# Nanobody design against a carboxypeptidase regulatory-like domain-containing protein

Target, from Aequorivita: MKRKYFFTFLFLSFILTLQSFQCEPEIKDDSRILIKGSLVDSNNNPLPNISVRCQSSYIILGESYSDANGQFQFTSLETETNNPLNIMVNLKTDGYNYYGGGYNNYELTENPNYSAKKYFNDAINRKTSTTYNLGQIKLNEAAHLNLLFTNVPGDNNRVAYKLEFQSAVCAIDLNVNNPEDCLIDEEYYNQLDINSTSFQTNLDSQLGTSVLLKYILNDEPEQTITIPLTNLENTYVFEY

Starting nanobody, numbered sequentially along the chain: EVQLVESGGGLVQAGGSLRLSCVASGINLSRSYVAWYRQPPGNERDWVATIWRKKEKYADSVKGRFTVSRDNAKNTLYLQMNSLEPEDTATYYCWDNDKEIWGQGTLVTVSS

Modelled complex:
Amino acid sequence: MKRKYFFTFLFLSFILTLQSFQCEPEIKDDSRILIKGSLVDSNNNPLPNISVRCQSSYIILGESYSDANGQFQFTSLETETNNPLNIMVNLKTDGYNYYGGGYNNYELTENPNYSAKKYFNDAINRKTSTTYNLGQIKLNEAAHLNLLFTNVPGDNNRVAYKLEFQSAVCAIDLNVNNPEDCLIDEEYYNQLDINSTSFQTNLDSQLGTSVLLKYILNDEPEQTITIPLTNLENTYVFEY
Amino acid sequence: EVQLVESGGGLVQAGGSLRLSCVASGINLSRSYVAWYRQPPGNERDWVATIWRKKEKYADSVKGRFTVSRDNAKNTLYLQMNSLEPEDTATYYCWDNDKEIWGQGTLVTVSS
Repeated sequence: MKRKYFFTFLFLSFILTLQSFQCEPEIKDDSRILIKGSLVDSNNNPLPNISVRCQSSYIILGESYSDANGQFQFTSLETETNNPLNIMVNLKTDGYNYYGGGYNNYELTENPNYSAKKYFNDAINRKTSTTYNLGQIKLNEAAHLNLLFTNVPGDNNRVAYKLEFQSAVCAIDLNVNNPEDCLIDEEYYNQLDINSTSFQTNLDSQLGTSVLLKYILNDEPEQTITIPLTNLENTYVFEY
Repeated sequence: EVQLVESGGGLVQAGGSLRLSCVASGINLSRSYVAWYRQPPGNERDWVATIWRKKEKYADSVKGRFTVSRDNAKNTLYLQMNSLEPEDTATYYCWDNDKEIWGQGTLVTVSS
């Protein structure tokens, strides 16, 4: 396992060096980040074996898993304080977006039964040797939706859509005292190609919530379909 | 392959304007937390502006002069820079926080 990640890291670093980019993060020799907290489910039961990762610029700086009591504490490597930082709880890592029909990748949970948290710090002037005490983190039950669009290619039907849903991956800005934000409310329509036979997208949401599929068929007024998420796995087929 | 490619940099006189573009491939910028950073010559990289969902944030040094925006149809992030000052001279980078990738940068030089 470490050798696969080591070679992948060396390959990516080698490519960056060959291109003479200045985006590569520098690891600080004499400081470390401490990350700690605890994980519970919606009933306040401890959640064991949930990943917690500290990451910057594609580089995993540290990782751990919650223990039998749902607790985690680990030391992470530190980068230059002028680089962004993410602390990821139960967030699936995929490296790159790959789509068989477009650029519609949503963030996904690693353990599919629970929601995830993404703590981010995009502020310049992070302090060295910071302790991130995340406190008690509650992970709600997740729900997965496979959304499939089907058409007859070559006709004149055009569909544009956008989604509004409670993401299973909730974001927390470490620099401001804002509440966590789970709402995906897409601003722009995704255009479906009239030459496509089918298109699908997958998203992770929260159990018991609904996905709002807002769409425009040709030049008609916007319409909304409410897709309730009552199961862990859900499928919706939109025919046009 | 996931890529961010900046363009629109160049030489401009103080008080002038430039619009930078960041074209993405392999990711959907409308769903991403995306930002502009800059690195002045011989200095460390500084955060400039962020657009995330419906929210924009700006560094104090650029508030009121710079505007970040997106164009979904072109999968492109923009930075409109007005009232440019010599201290805005830097290589400007776009950043996608969801995939944690940088673009290659575009140089902006503001002359007195």

All structures and binding outcomes here come from computation; nothing has been measured.

## N97Y+D98G

Against the target, N97Y+D98G makes for a far worse predicted binder than the starting design, our first incumbent. In CDR3, N97 hydrogen-bonds to target N86 and, through its backbone, to target K118, while D98 sits against the like-charged target E107. The mutant cannot be placed reliably. Removing that repulsion might help, but tyrosine's bulk or glycine's flexibility could outweigh it.

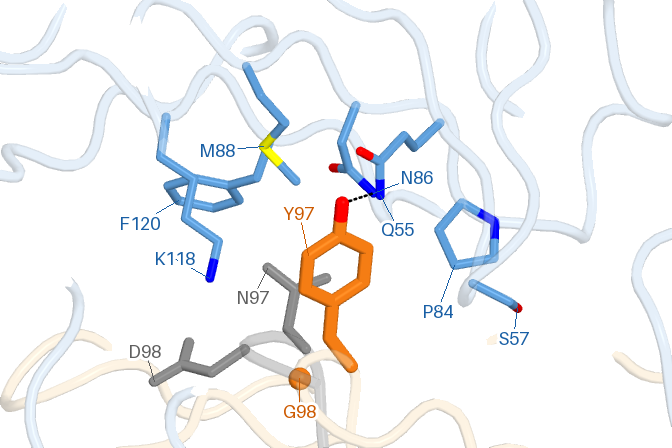
N97Y+D98G near target N86, K118 and F120, with old side chains gray, new ones orange and target residues blue. Here and below, any dashes link polar atoms that lie close in one sampled model; the text follows the consensus of the predictions, so the two can differ.

## N28T+E100D

Relative to the incumbent, N28T+E100D sharply reduces predicted binding. N28 in CDR1 rests on target Y103. E100 in CDR3 hydrogen-bonds to target Q55, N86 and the Y58 backbone. No convincing complex emerges after the change. Aspartate keeps the charge but may be too short to reach those partners, though N28T could also contribute.

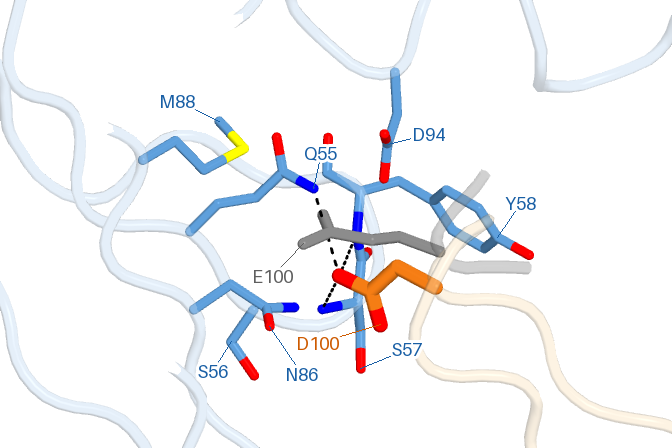
E100D beside target Q55, S57, Y58 and N86.

## N97R+E100N

The N97R+E100N mutant looks like a big step backward in the predictions. Both original CDR3 side chains hydrogen-bond to target N86, and with both replaced the binding mode is uncertain. Arginine may be unwelcome near the positive target K118, while asparagine lacks glutamate's reach and charge.

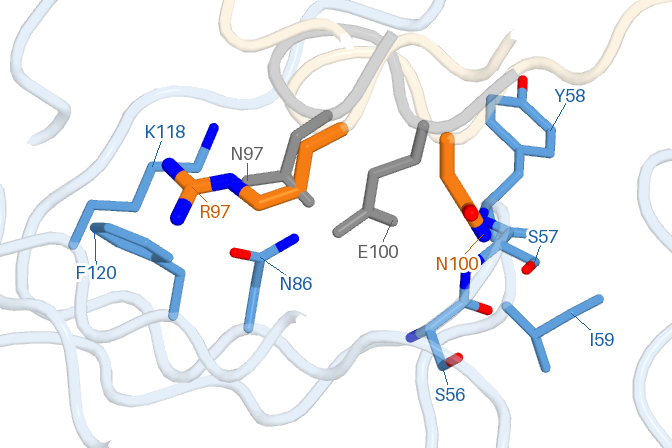
N97R+E100N laid onto the earlier design's pose, near target S57, N86 and K118.

## T50S+N97R

T50S+N97R is predicted to bind much more loosely than the incumbent, and it too finds no dependable pose. T50 in CDR2 only grazes target D122, and serine merely removes a methyl group. The long, charged arginine at 97 is the likelier culprit, although it is not tested alone.

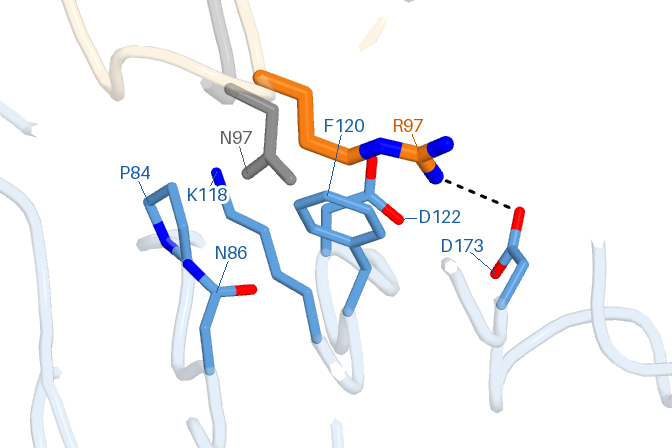
N97R among target N86, K118, F120 and D122.

## R53K

Against the target, R53K makes for a better predicted binder and becomes the incumbent. R53 in CDR2 lies against target D181, forms a salt bridge with it, and hydrogen-bonds to the backbones of target D181 and L183. Lysine keeps all of this except the D181 backbone bond. Its compact charged tip may fit this acidic site more easily, but no new contact accounts for the gain.

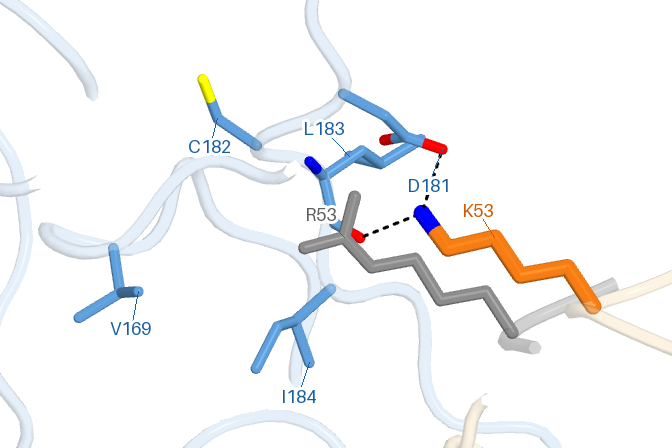
R53K beside target D181 and L183.

## N97Y+E100L

What N97Y+E100L does to modelled binding is cut it severely, leaving no trustworthy pose. Leucine cannot reproduce E100's hydrogen bonds to target Q55, N86 and the S57 and Y58 backbone. Tyrosine puts a large ring where N97 bonds to target N86. Either mutation could disrupt this polar patch.

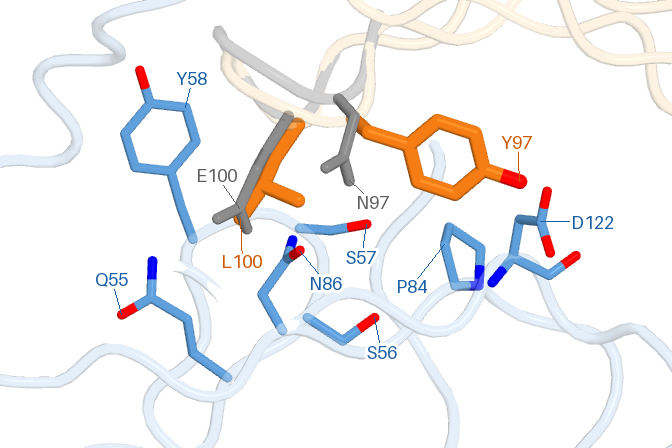
N97Y+E100L laid onto the earlier design's pose, near target Q55, S57, Y58 and N86.

## V34T+W52F

The V34T+W52F mutant looks like an improvement in the predictions and takes over as incumbent. Position 34 in CDR1 has no lasting target contact with either residue. W52 in CDR2 covers target F120, A171 and D181, whereas phenylalanine retains only D181. Binder Y33 also lets go of target D122, and binder E100 stops packing against target Y58. These losses do not explain the gain, and neither mutation can be credited separately.

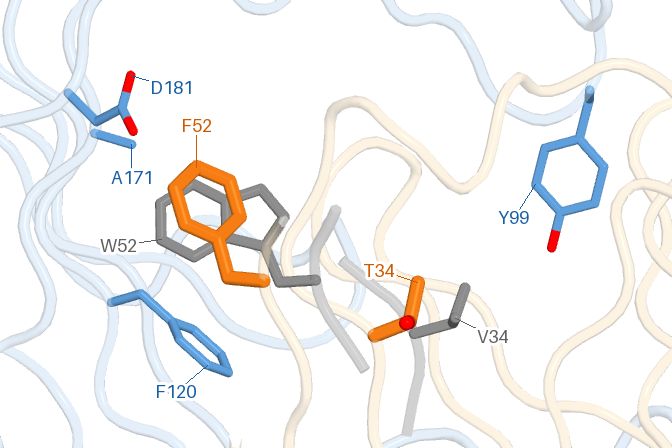
V34T+W52F, with target F120, A171 and D181.

## K99L

K99L probably binds far more loosely than the incumbent, going by the prediction. K99 in CDR3 only brushes target Y96 and G101. With leucine the nanobody shifts on the target: the L99 backbone hydrogen-bonds to target Y58, and binder Y33 and E100 recover their lost contacts. Extra contacts in a displaced pose need not mean a better design. Lysine may help CDR3 settle in a way a hydrophobic residue cannot.

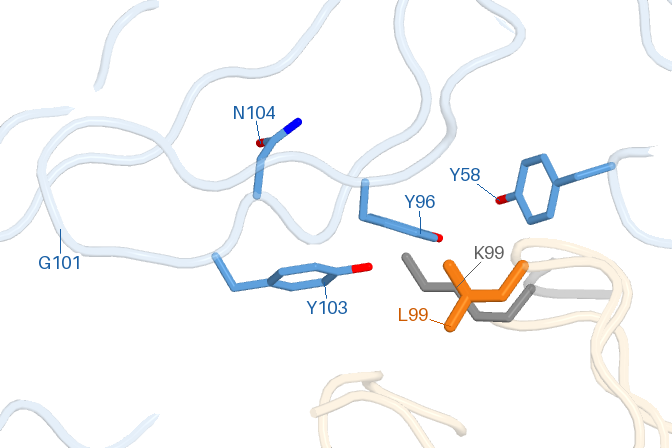
K99L near target Y58, Y96 and G101.

## R31L+K55G

Against the target, R31L+K55G makes for a much worse predicted binder with no well-defined pose. R31 in CDR1 hydrogen-bonds to the target N105 backbone and lies against target Y106 and I184, while K55 in CDR2 barely reaches target N178. Leucine cannot make that side-chain bond, and glycine may loosen CDR2. Both also remove positive charge facing an acidic target.

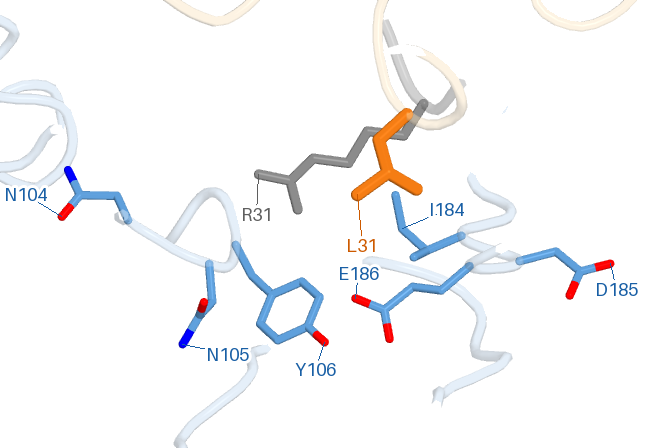
R31L laid onto the earlier design's pose, near target N105, Y106 and I184.

## Y33P+T50S

Relative to the incumbent, Y33P+T50S improves predicted binding, and both mutations are carried forward. Proline in CDR1 packs against target F120 as tyrosine does, and serine keeps the hydrogen bond that T50 now makes to target D122. The difference appears at binder F52, which gains contact with target F120 and A171. Smaller neighbors plausibly give its ring room to settle on that hydrophobic patch.

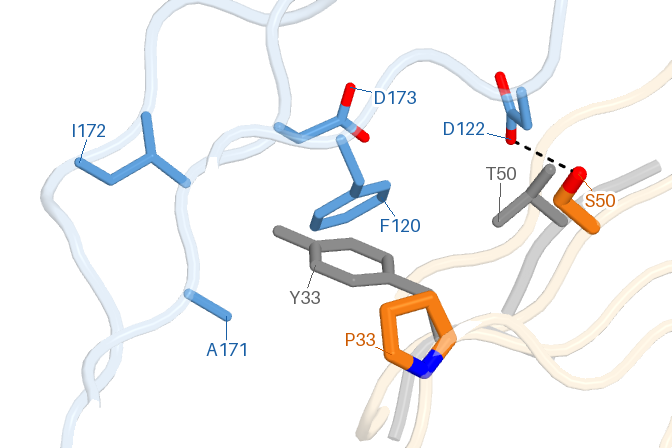
Y33P+T50S beside target F120, D122 and A171.

## G26T+F52I

The G26T+F52I mutant looks like a major step backward in the predictions. F52 spans target F120, A171 and D181, but isoleucine reaches only F120, suggesting that a branched side chain covers this surface poorly. The hydrogen bond from binder R45 to target N83 also disappears. In CDR1, G26T gives up a faint contact with target G102 and may share the blame.

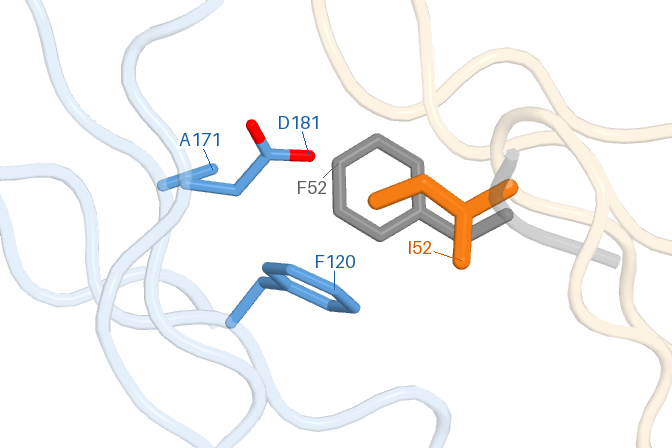
F52I against target F120, A171 and D181.

## D98W+I101N

D98W+I101N is probably indistinguishable from the incumbent in predicted binding, so it is not kept. Tryptophan trades D98's salt bridge with target K118 for packing on target Y99, G100, K118, V169 and A171, and preserves the backbone bond to K118. Further along CDR3, asparagine loses I101's contact with target Y58. Binder R31 and P33 gain contacts while F52, N72 and A73 lose some, so the effects may cancel.

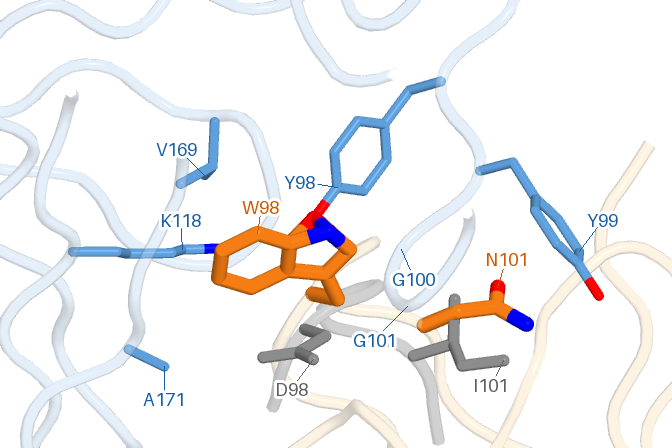
D98W+I101N, with target Y99, G100, K118, V169 and A171.

## R31Q+S50T

Against the target, R31Q+S50T makes for an essentially unchanged predicted binder, and the incumbent stays. Glutamine rests on target I184 as arginine does, and threonine keeps the hydrogen bond to target D122. Binder R45 loses target N83 and binder K57 loses target I124, at little apparent cost. Tolerating threonine at 50 hints that Y33P drives the earlier gain, though R31Q clouds the comparison.

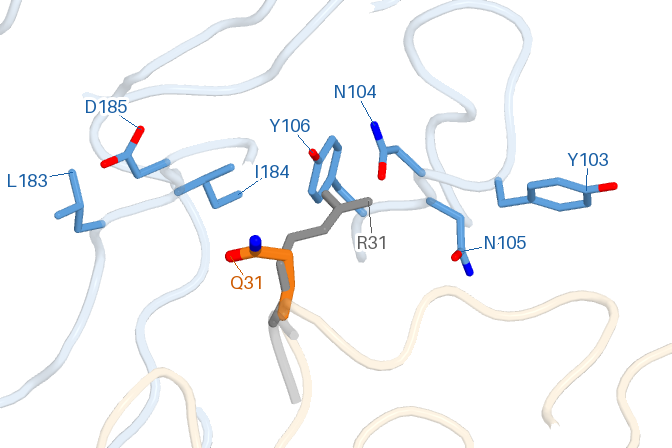
R31Q near target Y106 and I184.

## I27V

What I27V does to predicted binding is essentially nothing, and it is left out. I27 in CDR1 just skims target Y103, and the shorter valine makes no consistent contact. This side chain seems to contribute little to the interface.

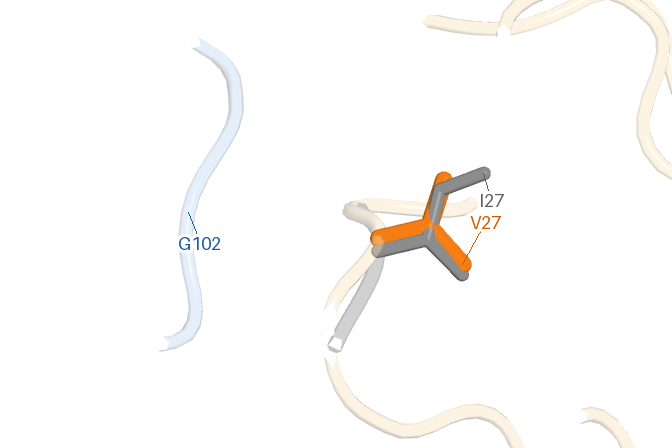
I27V near target G102.

## F52V

The F52V mutant looks like a step backward in the predictions. Like isoleucine, valine holds target F120 but loses A171 and D181. Binder R45 also loses its bond to target N83, and binder K99 comes off target Y96. As a lone mutation, this is the clearest evidence that position 52 benefits from a broad aromatic face.

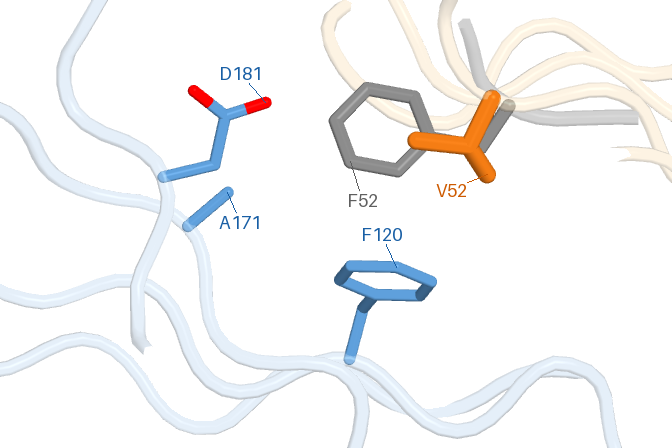
F52V against target F120, A171 and D181.

## N97V+K99F

N97V+K99F is expected to bind far more loosely than the incumbent. Valine keeps N97's packing on target F120 and makes backbone hydrogen bonds to target N86 and K118, but its side chain cannot hydrogen-bond. Phenylalanine rests on target Y96 as K99 does, and the bond from binder R45 to target N83 is lost. These modest changes hardly explain so large a drop, although K99L also points to a cost for hydrophobic residues at 99.

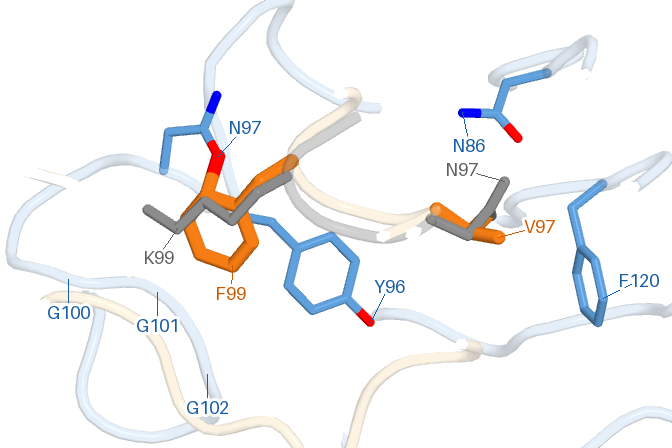
N97V+K99F near target N86, Y96 and F120.

## N97S

Against the target, N97S makes for a binder predicted to match the incumbent, which stays. Serine gives up packing on target F120 but hydrogen-bonds to target N86 and K118 through both side chain and backbone. That may offset the bonds lost from binder E44 to target N82 and from the binder D98 backbone to target K118. A small polar residue seems sufficient here.

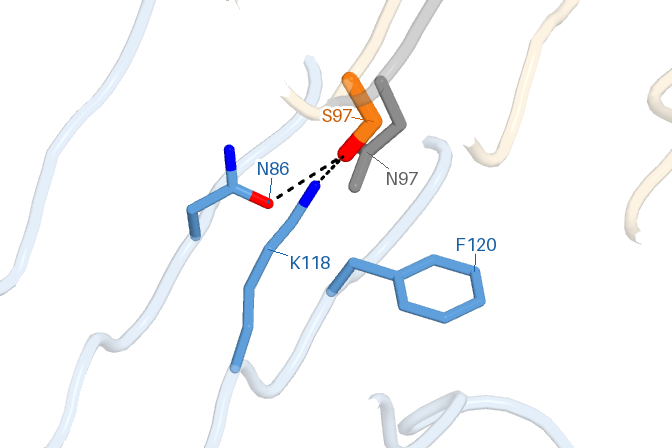
N97S beside target N86, K118 and F120.

## What the predictions favor

The best design carries Y33P+V34T+T50S+W52F+R53K. It has a confidently modelled interface and is predicted to bind far better than the start.

Final sequence: EVQLVESGGGLVQAGGSLRLSCVASGINLSRSPTAWYRQPPGNERDWVASIFKKKEKYADSVKGRFTVSRDNAKNTLYLQMNSLEPEDTATYYCWDNDKEIWGQGTLVTVSS

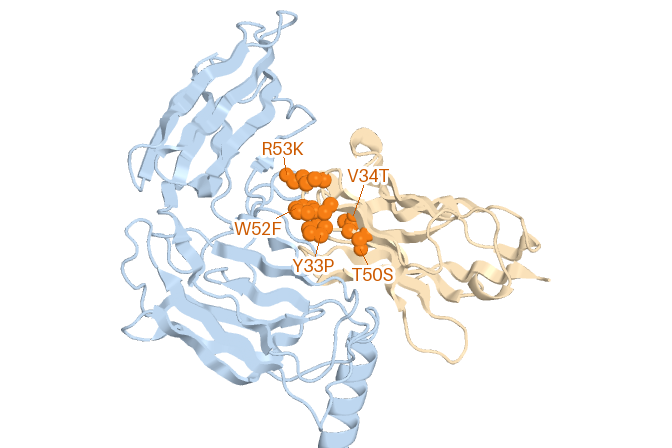
The final complex, with the target pale blue, the binder pale orange and side chains that differ from the start as orange spheres.

Around target F120 and A171, the predictions favor an aromatic residue at binder position 52, with phenylalanine beside P33 the best combination tried. The nearby acidic surface suits lysine at binder 53, facing target D181, and a small hydroxyl side chain at binder 50, facing target D122. Binder K57, never varied, forms salt bridges with target D122 and D173.

The polar patch at target Q55, N86 and K118 appears to want asparagine or serine at binder 97 and glutamate at 100. Every replacement of E100 fares badly, though always alongside another mutation. Lysine is the safest choice at binder 99, beside target Y96. Binder Y37, W47, W95 and W102 supply aromatic packing on target P84, I124 and S57, but their importance is untested.

Avoid branched aliphatic residues at binder 52, hydrophobic ones at 99, and probably bulky or nonpolar ones at 97 and shorter or nonpolar ones at 100. Binder positions 27, 31, 98 and 101 each accept a substitution in a mutant with little predicted change, so they offer the most room to explore.